Refining a nanobody against an ArsR-type helix-turn-helix protein

The starting design was a nanobody that sat against an HTH ArsR-type domain-containing protein, with CDR2 on the target's helices, CDR3 along its strands and CDR1 touching its loops. Nothing here was measured: every structure and outcome is a prediction.

The target: MINQVDFFKCLSDQTRLNILKLVLNKQNICVCELTEQLELSQPKISRHLALLRTHGVLLDERKGQWVYYSLNPDLPVWALDILKVIENDESETRIKQQDQLFITTTCCD

The starting nanobody: EVQLVESGGGLVQTGDSLRLSCAASGSYIRMGLMAWFRQAPGKQRELVARVNLLGTTYYADFAKVRFTISRDTAKQTVYLQMSSLRPEDTAVYYCAVSLRAYDYWGQGTQVTVSS

The two are predicted to dock like this:
Amino acid sequence: MINQVDFFKCLSDQTRLNILKLVLNKQNICVCELTEQLELSQPKISRHLALLRTHGVLLDERKGQWVYYSLNPDLPVWALDILKVIENDESETRIKQQDQLFITTTCCD
Amino acid sequence: EVQLVESGGGLVQTGDSLRLSCAASGSYIRMGLMAWFRQAPGKQRELVARVNLLGTTYYADFAKVRFTISRDTAKQTVYLQMSSLRPEDTAVYYCAVSLRAYDYWGQGTQVTVSS
């Protein structure tokens, strides 16, 4: 079980916060989609994903030649509650992204 | 592996309420982003509402006041409560789940609102 200090360390980076917001919005996202959406290099994204996976914040799953990431549902209730508060604090950006919810990315297929 | 079955559609009158249900079967449904879409004849399919695994909801502008999405994780079911229905709400309503890099769709249920 992740302790509180390690969980907050996972959240104390803007890139990792942005990754988590995208994962919550789509629920299962691949590395190339993250690099496209965040406009960052794949090595930089992969480093942050590795940290989040190692601490058990994200789960990874290989599907074909691609790796997909999703939120770990076994996170303790306090951690999930924190993520919900953080998600609810974002006001305007989510509205523009909502129309694209079920669009399959072409970069991973 | 994932199957979605909508129910609760039908013919109603302007001002009526209607509750749509979508029963989901398959592994990891509680992890999925669940949504309702609608498609009127000759129009593009459009999002009505969605709810993520944390219970956070989003509504299209036309739905914000009159419609409520909810999910029952134990029953693997998502609902759309529609109130104050209008003729422009006439459409086929589709349940959808985004899960494990795939989007799954139900067969749709017809909602017809007469004046």
């Amino acid at each position: 079980m992740i302790n509180q200090v390690d969980f907050f360390k996972c959240l104390s980076d803007q890139t990792r916060l942005n990754i988590l917001k995208l994962v919550l919005n789509k629920q299962n996202i691949c590395v190339c989609e993250l690099t496209e959406q965040l406009e960052l290099s794949q090595p930089k994204i992969s480093r942050h994903l590795a940290l989040l996976r190692t601490h058990g914040v994200l789960l990874d799953e290989r599907k074909g030649q691609w790796v997909y990431y999703s939120l770990n549902p076994d996170l303790p209730v306090w951690a999930l509650d924190i993520l919900k508060v953080i998600e609810n604090d974002e006001s305007e950006t989510r509205i523009k992204q909502q129309d694209q919810l079920f669009i399959t990315t072409t970069c991973c297929d | 592996e994932v199957q979605l079955v909508e129910s609760g559609g039908g013919l109603v009158q302007t001002g009526d309420s209607l509750r749509l249900s979508c029963a989901a079967s398959g592994s990891y449904i509680r992890m999925g982003l669940m949504a309702w879409f609608r498609q009127a004849p000759g129009k593009q399919r459009e999002l009505v509402a969605r709810v993520n695994l944390l219970g956070t909801t989003y509504y299209a502008d036309f739905a914000k006041v009159r419609f409520t999405i909810s999910r029952d994780t134990a029953k693997q079911t998502v609902y759309l409560q529609m109130s104050s229905l209008r003729p422009e709400d006439t459409a086929v309503y589709y349940c959808a789940v985004s899960l494990r890099a795939y989007d799954y769709w139900g067969q749709g249920t017809q909602v017809t609102v007469s004046s």

Residues are numbered sequentially along each chain, not by an antibody scheme. In CDR2, the binder's L54 nestled among the target's L24, L80, L83 and K84, while the binder's N52 and T56 hydrogen-bonded to the target's E87. In CDR3, R100 formed a salt bridge with the target's E61. Each new design was built on the best one so far, called the reference, and every swap was in the binder.

The first design combined R30->L, M31->I and R50->I, and was predicted to bind the target worse. In CDR1, R30 had grazed the target's P73 and M31 had rested against it, while R50 in CDR2 had hydrogen-bonded to the target's N25. Isoleucine's side chain cannot make that bond, but with no reliable pose for the variant, the loss could not be traced to any one swap.

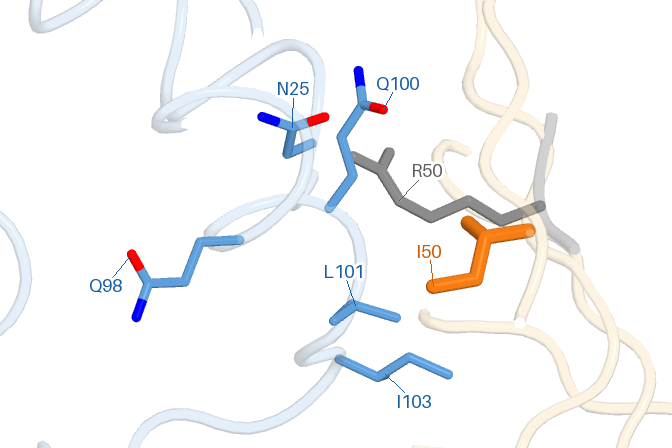
R50->I near the target's N25, Q98 and L101, with the old side chain gray, the new one orange and target residues blue. Each close-up shows one of several predicted models, with close polar atoms joined by dashes; the discussion ignores those that don't recur across predictions.

With Y58->L, in CDR2, modelled affinity was lower than the reference's. The tyrosine had only brushed the target's D99, and the variant could not be placed with confidence. So faint a contact does little to explain the drop.

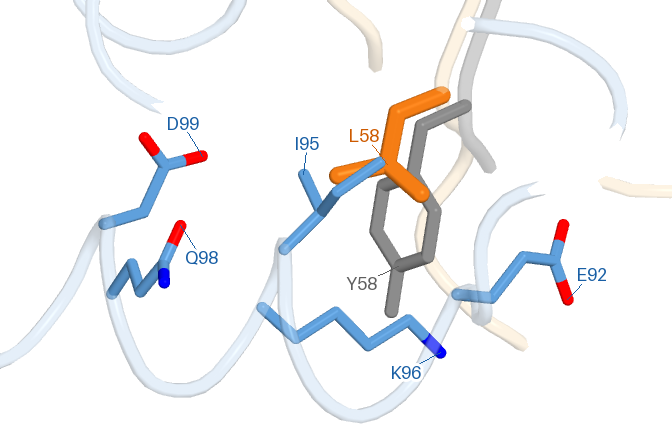
Y58->L near the target's I95, Q98 and D99.

For R50->Y, T56->N and Y102->I together, expected binding was weaker than the reference's. R50 and T56 had hydrogen-bonded to the target's N25 and E87, and Y102 in CDR3 had lain against the target's K63. The swaps changed reach and shape at separate parts of the interface, and no dependable pose emerged to show which mattered.

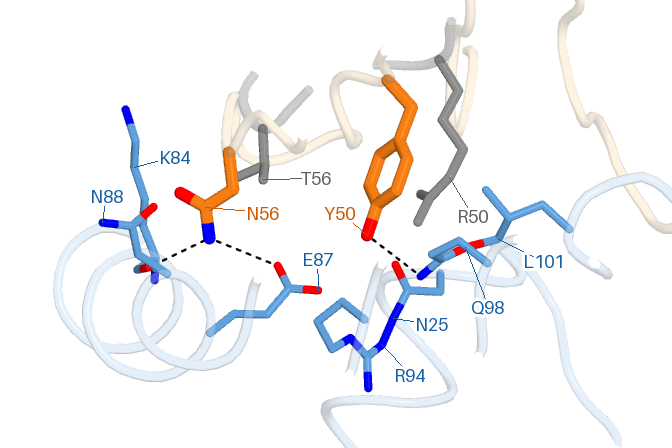
T56->N and R50->Y with the target's N25, K84 and E87.

Predicted affinity after L54->I was reduced. The leucine had occupied the largely hydrophobic patch formed by the target's L24, L80, L83 and K84, with a backbone hydrogen bond to K84. The variant's placement was uncertain. Isoleucine is about as greasy but branches closer to the backbone, so this patch probably cares about shape as well.

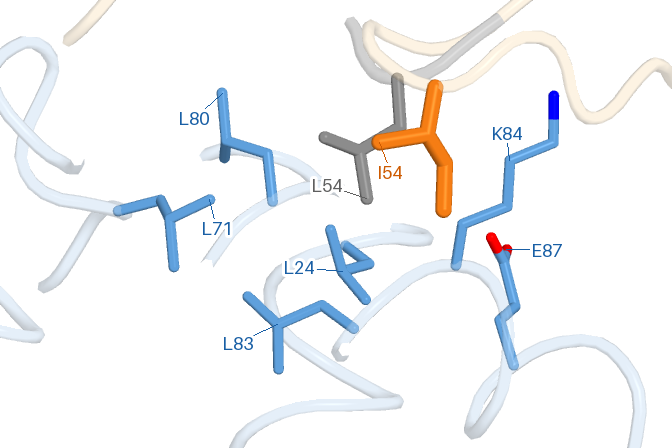
L54->I among the target's L24, L80, L83 and K84.

After R100->W, the modelled complex held together about as well as before. Tryptophan kept the backbone hydrogen bond to the target's N28 and lay against E61 in place of the salt bridge. Packing apparently made up for the lost charge pair, but the reference stayed as it was.

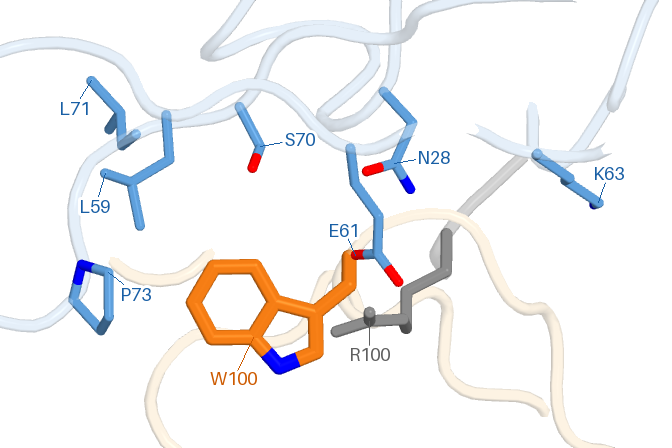
R100->W with the target's N28, L59 and E61.

S98->G, in CDR3, seemed to diminish predicted affinity. The serine had made only glancing contact with the target's K26 and Q27, and the glycine variant had no trustworthy pose. Glycine may have loosened the loop, though the contacts alone don't account for the result.

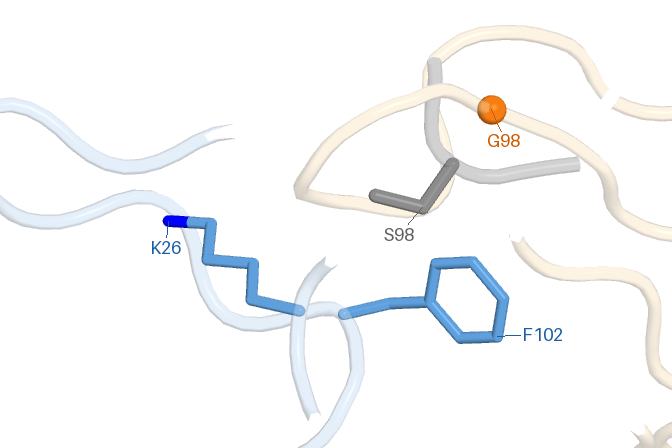
S98->G near the target's K26 and F102, with the variant laid onto the earlier design's pose.

Y58->Q was predicted to make little difference to binding, and was not kept. The tyrosine's light touch on the target's D99 gave way to no lasting contact. The ring therefore looked dispensable. Since leucine had fared worse here, the position may prefer some polar character.

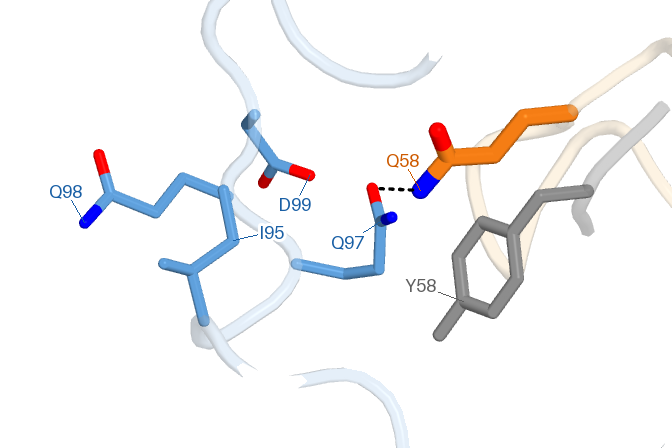
Y58->Q near the target's Q97, Q98 and D99.

A design with R30->L, L53->N and A101->G had lower computed affinity than the reference. R30 had skimmed the target's P73, L53 in CDR2 had leaned on the target's L71, and A101 in CDR3 on the target's Y68. Making one nonpolar side chain polar and removing another could have cost packing, but the pose was unresolved and the effects inseparable.

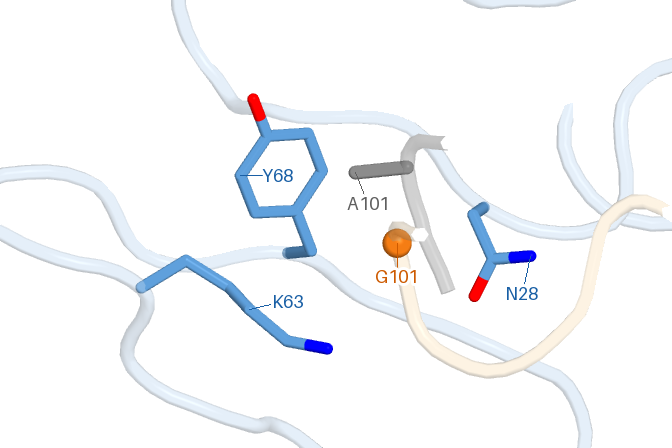
A101->G with the target's N28, K63 and Y68.

For L33->F, in CDR1, expected binding was stronger, and this design became the reference. Leucine had touched the target's Q27 and L101. Phenylalanine reached the target's L24, K26, Q27 and F102, and its backbone hydrogen-bonded to Q27. The broad ring probably filled the space between the helix end and these loops better.

Elsewhere, the binder's R50 gained a hydrogen bond to the backbone of the target's N25. The binder's D103 settled against the target's I103 and bonded to the backbone of T104.

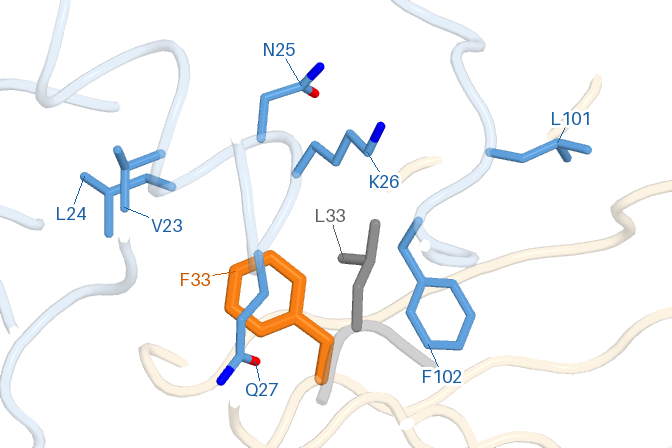
L33->F with the target's L24, K26, Q27 and F102.

Predicted affinity after S98->T was essentially unchanged, so serine stayed. In the new reference, S98 hydrogen-bonded to the target's N28 and touched the target's F102, and threonine kept only the latter contact. The binder's A101 gained a backbone bond to the target's E61, while the binder's L53 lost touch with the target's L71. These changes may have roughly cancelled.

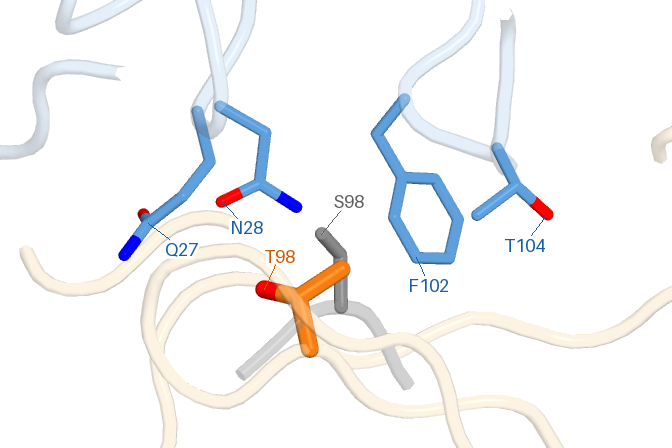
S98->T with the target's Q27, N28 and F102.

Owing to L53->F, the modelled complex weakened. Leucine had rested on the target's L71, and phenylalanine touched both L71 and L24. The added contact doesn't explain a loss, though a rigid ring may have fitted awkwardly beside the patch held by the binder's L54.

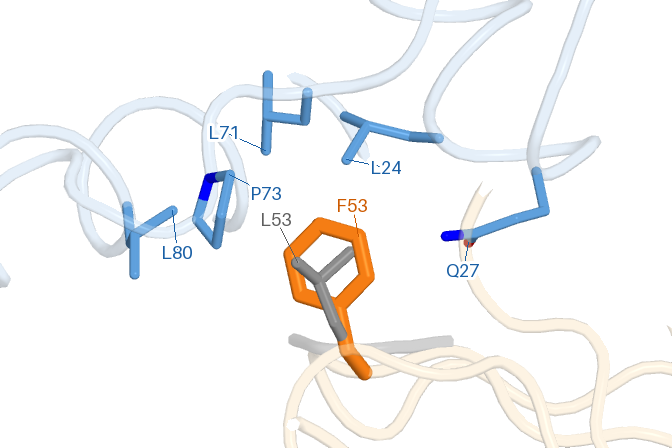
L53->F with the target's L24, L71 and P73.

R30->E, R100->Y and D103->K together seemed to diminish predicted affinity sharply. In the reference, R30 and R100 formed salt bridges with the target's D74 and E61, and D103, in CDR3, lay against the target's I103 and T104. No convincing pose was found. Removing both bridges and putting an acid near D74 were plausible costs, but neither was tested separately, and tryptophan had earlier replaced R100 without apparent harm.

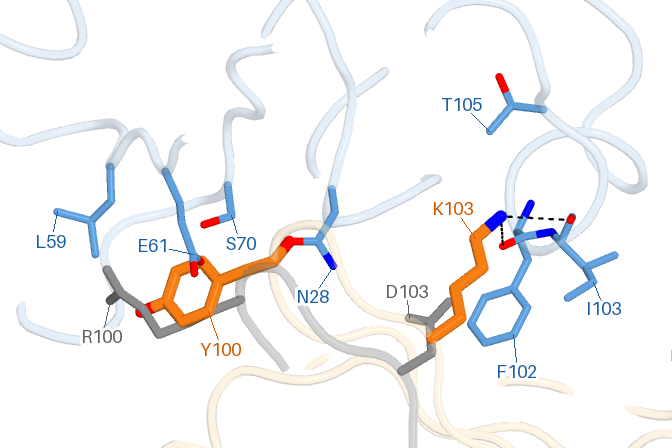
D103->K and R100->Y with the target's E61, F102 and I103.

S98->G, now on the reference carrying F33, was predicted to make the nanobody bind far worse, and it left no credible pose. Glycine removed the side chain that had bonded to the target's N28 and touched the target's F102. Threonine had given up that bond harmlessly, so the likelier problem was lost packing or a floppier CDR3.

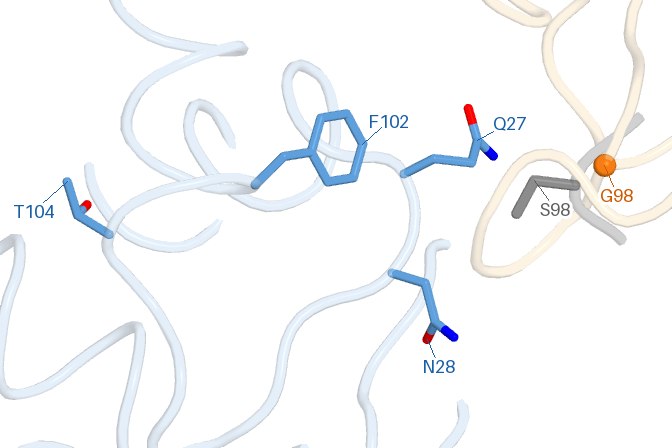
S98->G with the target's Q27, N28 and F102.

With G32->A, F33->P and L54->I, computed affinity was lower than the reference's, and the pose was uncertain. G32 in CDR1 had only grazed the target's Q27, but F33 and L54 had both packed broadly, on either side of a shared contact with the target's L24. Proline lacks the aromatic ring and restricts the backbone, and L54->I had already done poorly alone, so several causes were possible.

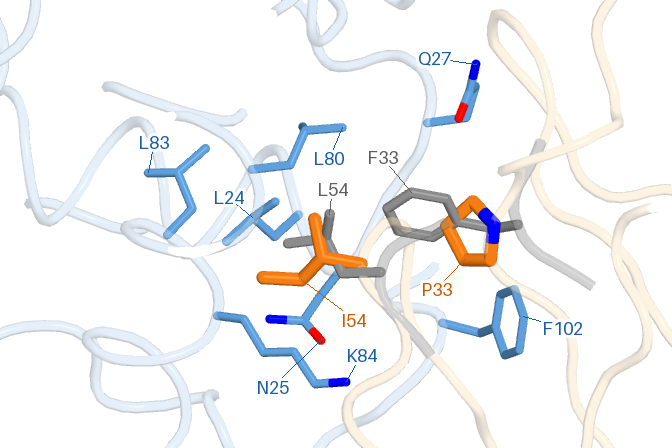
L54->I and F33->P with the target's L24, Q27, L83 and F102.

For R100->F, A101->G and D103->N, expected binding was stronger, and all were carried into a new reference. F100 gave up arginine's salt bridge to the target's E61 and its backbone bond to N28. It lay instead across the target's strands, on L59, D60, E61, Y68, Y69 and S70.

G101 lost alanine's packing against the target's K63, but kept the backbone bond to it and added one to N28. N103 left the target's I103 and T104 and also bonded to N28, while the binder's M31 reached the target's L59. The swaps may have cooperated, with a flexible glycine helping the ring settle, but no single one could take the credit.

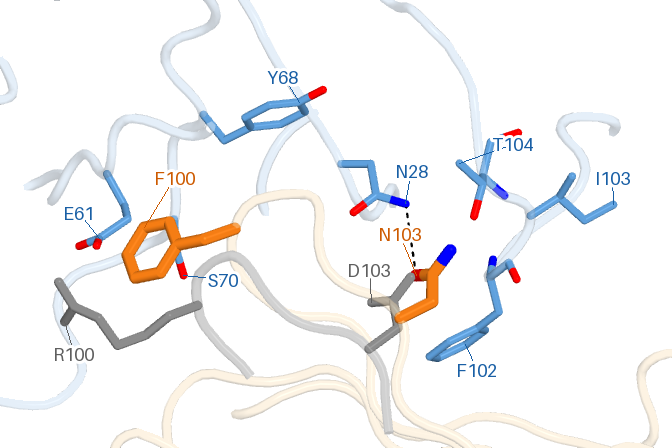
R100->F and D103->N with the target's N28, E61, Y68 and S70.

Predicted affinity after F100->A was greatly reduced. Where the ring had covered the strands, alanine merely brushed the target's Q27, N28, E61, Y68 and S70. The binder's M31 also lost the target's L59 and P73. In this version of CDR3, a large side chain appeared to anchor the loop and help hold CDR1 in place.

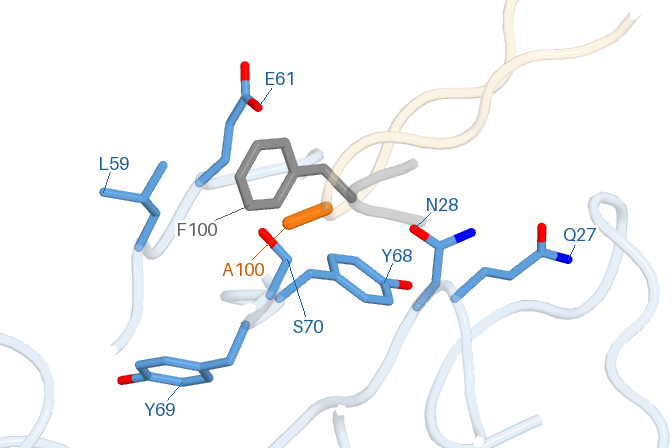
F100->A with the target's L59, E61, Y68 and S70.

Owing to L99->V, in CDR3, the modelled complex strengthened, and valine joined the reference. Leucine had made no persistent contact, whereas V99 hydrogen-bonded to the target's N28 through its backbone. The binder's Y28, in CDR1, also gained a bond to the target's E61. Valine favors an extended backbone, so it may have helped by shaping the loop.

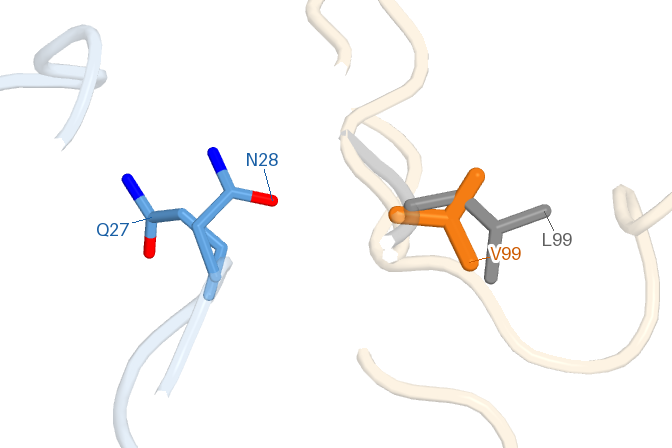
L99->V with the target's Q27 and N28.

N52->H seemed to diminish predicted affinity severely, leaving no reliable pose. The asparagine in CDR2 had hydrogen-bonded both to the backbone of the target's L24 and to E87. Histidine can form hydrogen bonds too, but its bulkier ring probably could not bridge the same partners.

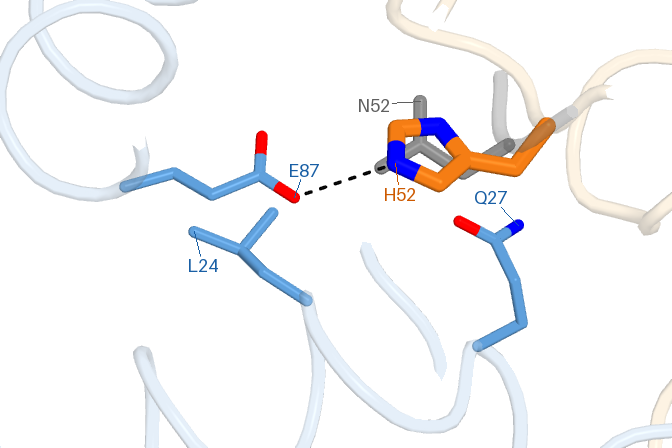
N52->H with the target's L24, Q27 and E87.

The best design overall carried L33->F, L99->V, R100->F, A101->G and D103->N. It was predicted to bind far better than the start, with a confidently modelled interface.

Its sequence: EVQLVESGGGLVQTGDSLRLSCAASGSYIRMGFMAWFRQAPGKQRELVARVNLLGTTYYADFAKVRFTISRDTAKQTVYLQMSSLRPEDTAVYYCAVSVFGYNYWGQGTQVTVSS

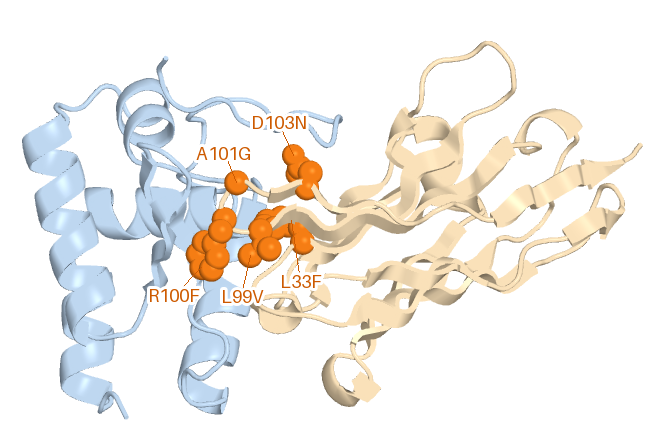
The whole final complex, with the target pale blue, the binder pale orange and side chains that differ from the start shown as orange spheres.

The predictions favor a binder with phenylalanine at 33, against the target's L24, Q27 and F102, and phenylalanine at 100, across the strands around L59 and Y68. In CDR2, they favor leucines at 53 and 54 on the target's L71 and helical patch, with a compact asparagine at 52 bridging the L24 backbone and E87. In CDR3, they favor serine or threonine at 98 and valine at 99. Glycine at 101 and asparagine at 103, supported only as part of a combination, complete the hydrogen bonds around the target's N28.

They argue against glycine at 98, alanine at 100, larger rings at 52 or 53, isoleucine at 54 and leucine at 58. Nor does greater size or hydrophobicity look sufficient: the modelled target prefers side chains shaped to each patch, with the binder's backbone placed to hydrogen-bond alongside them.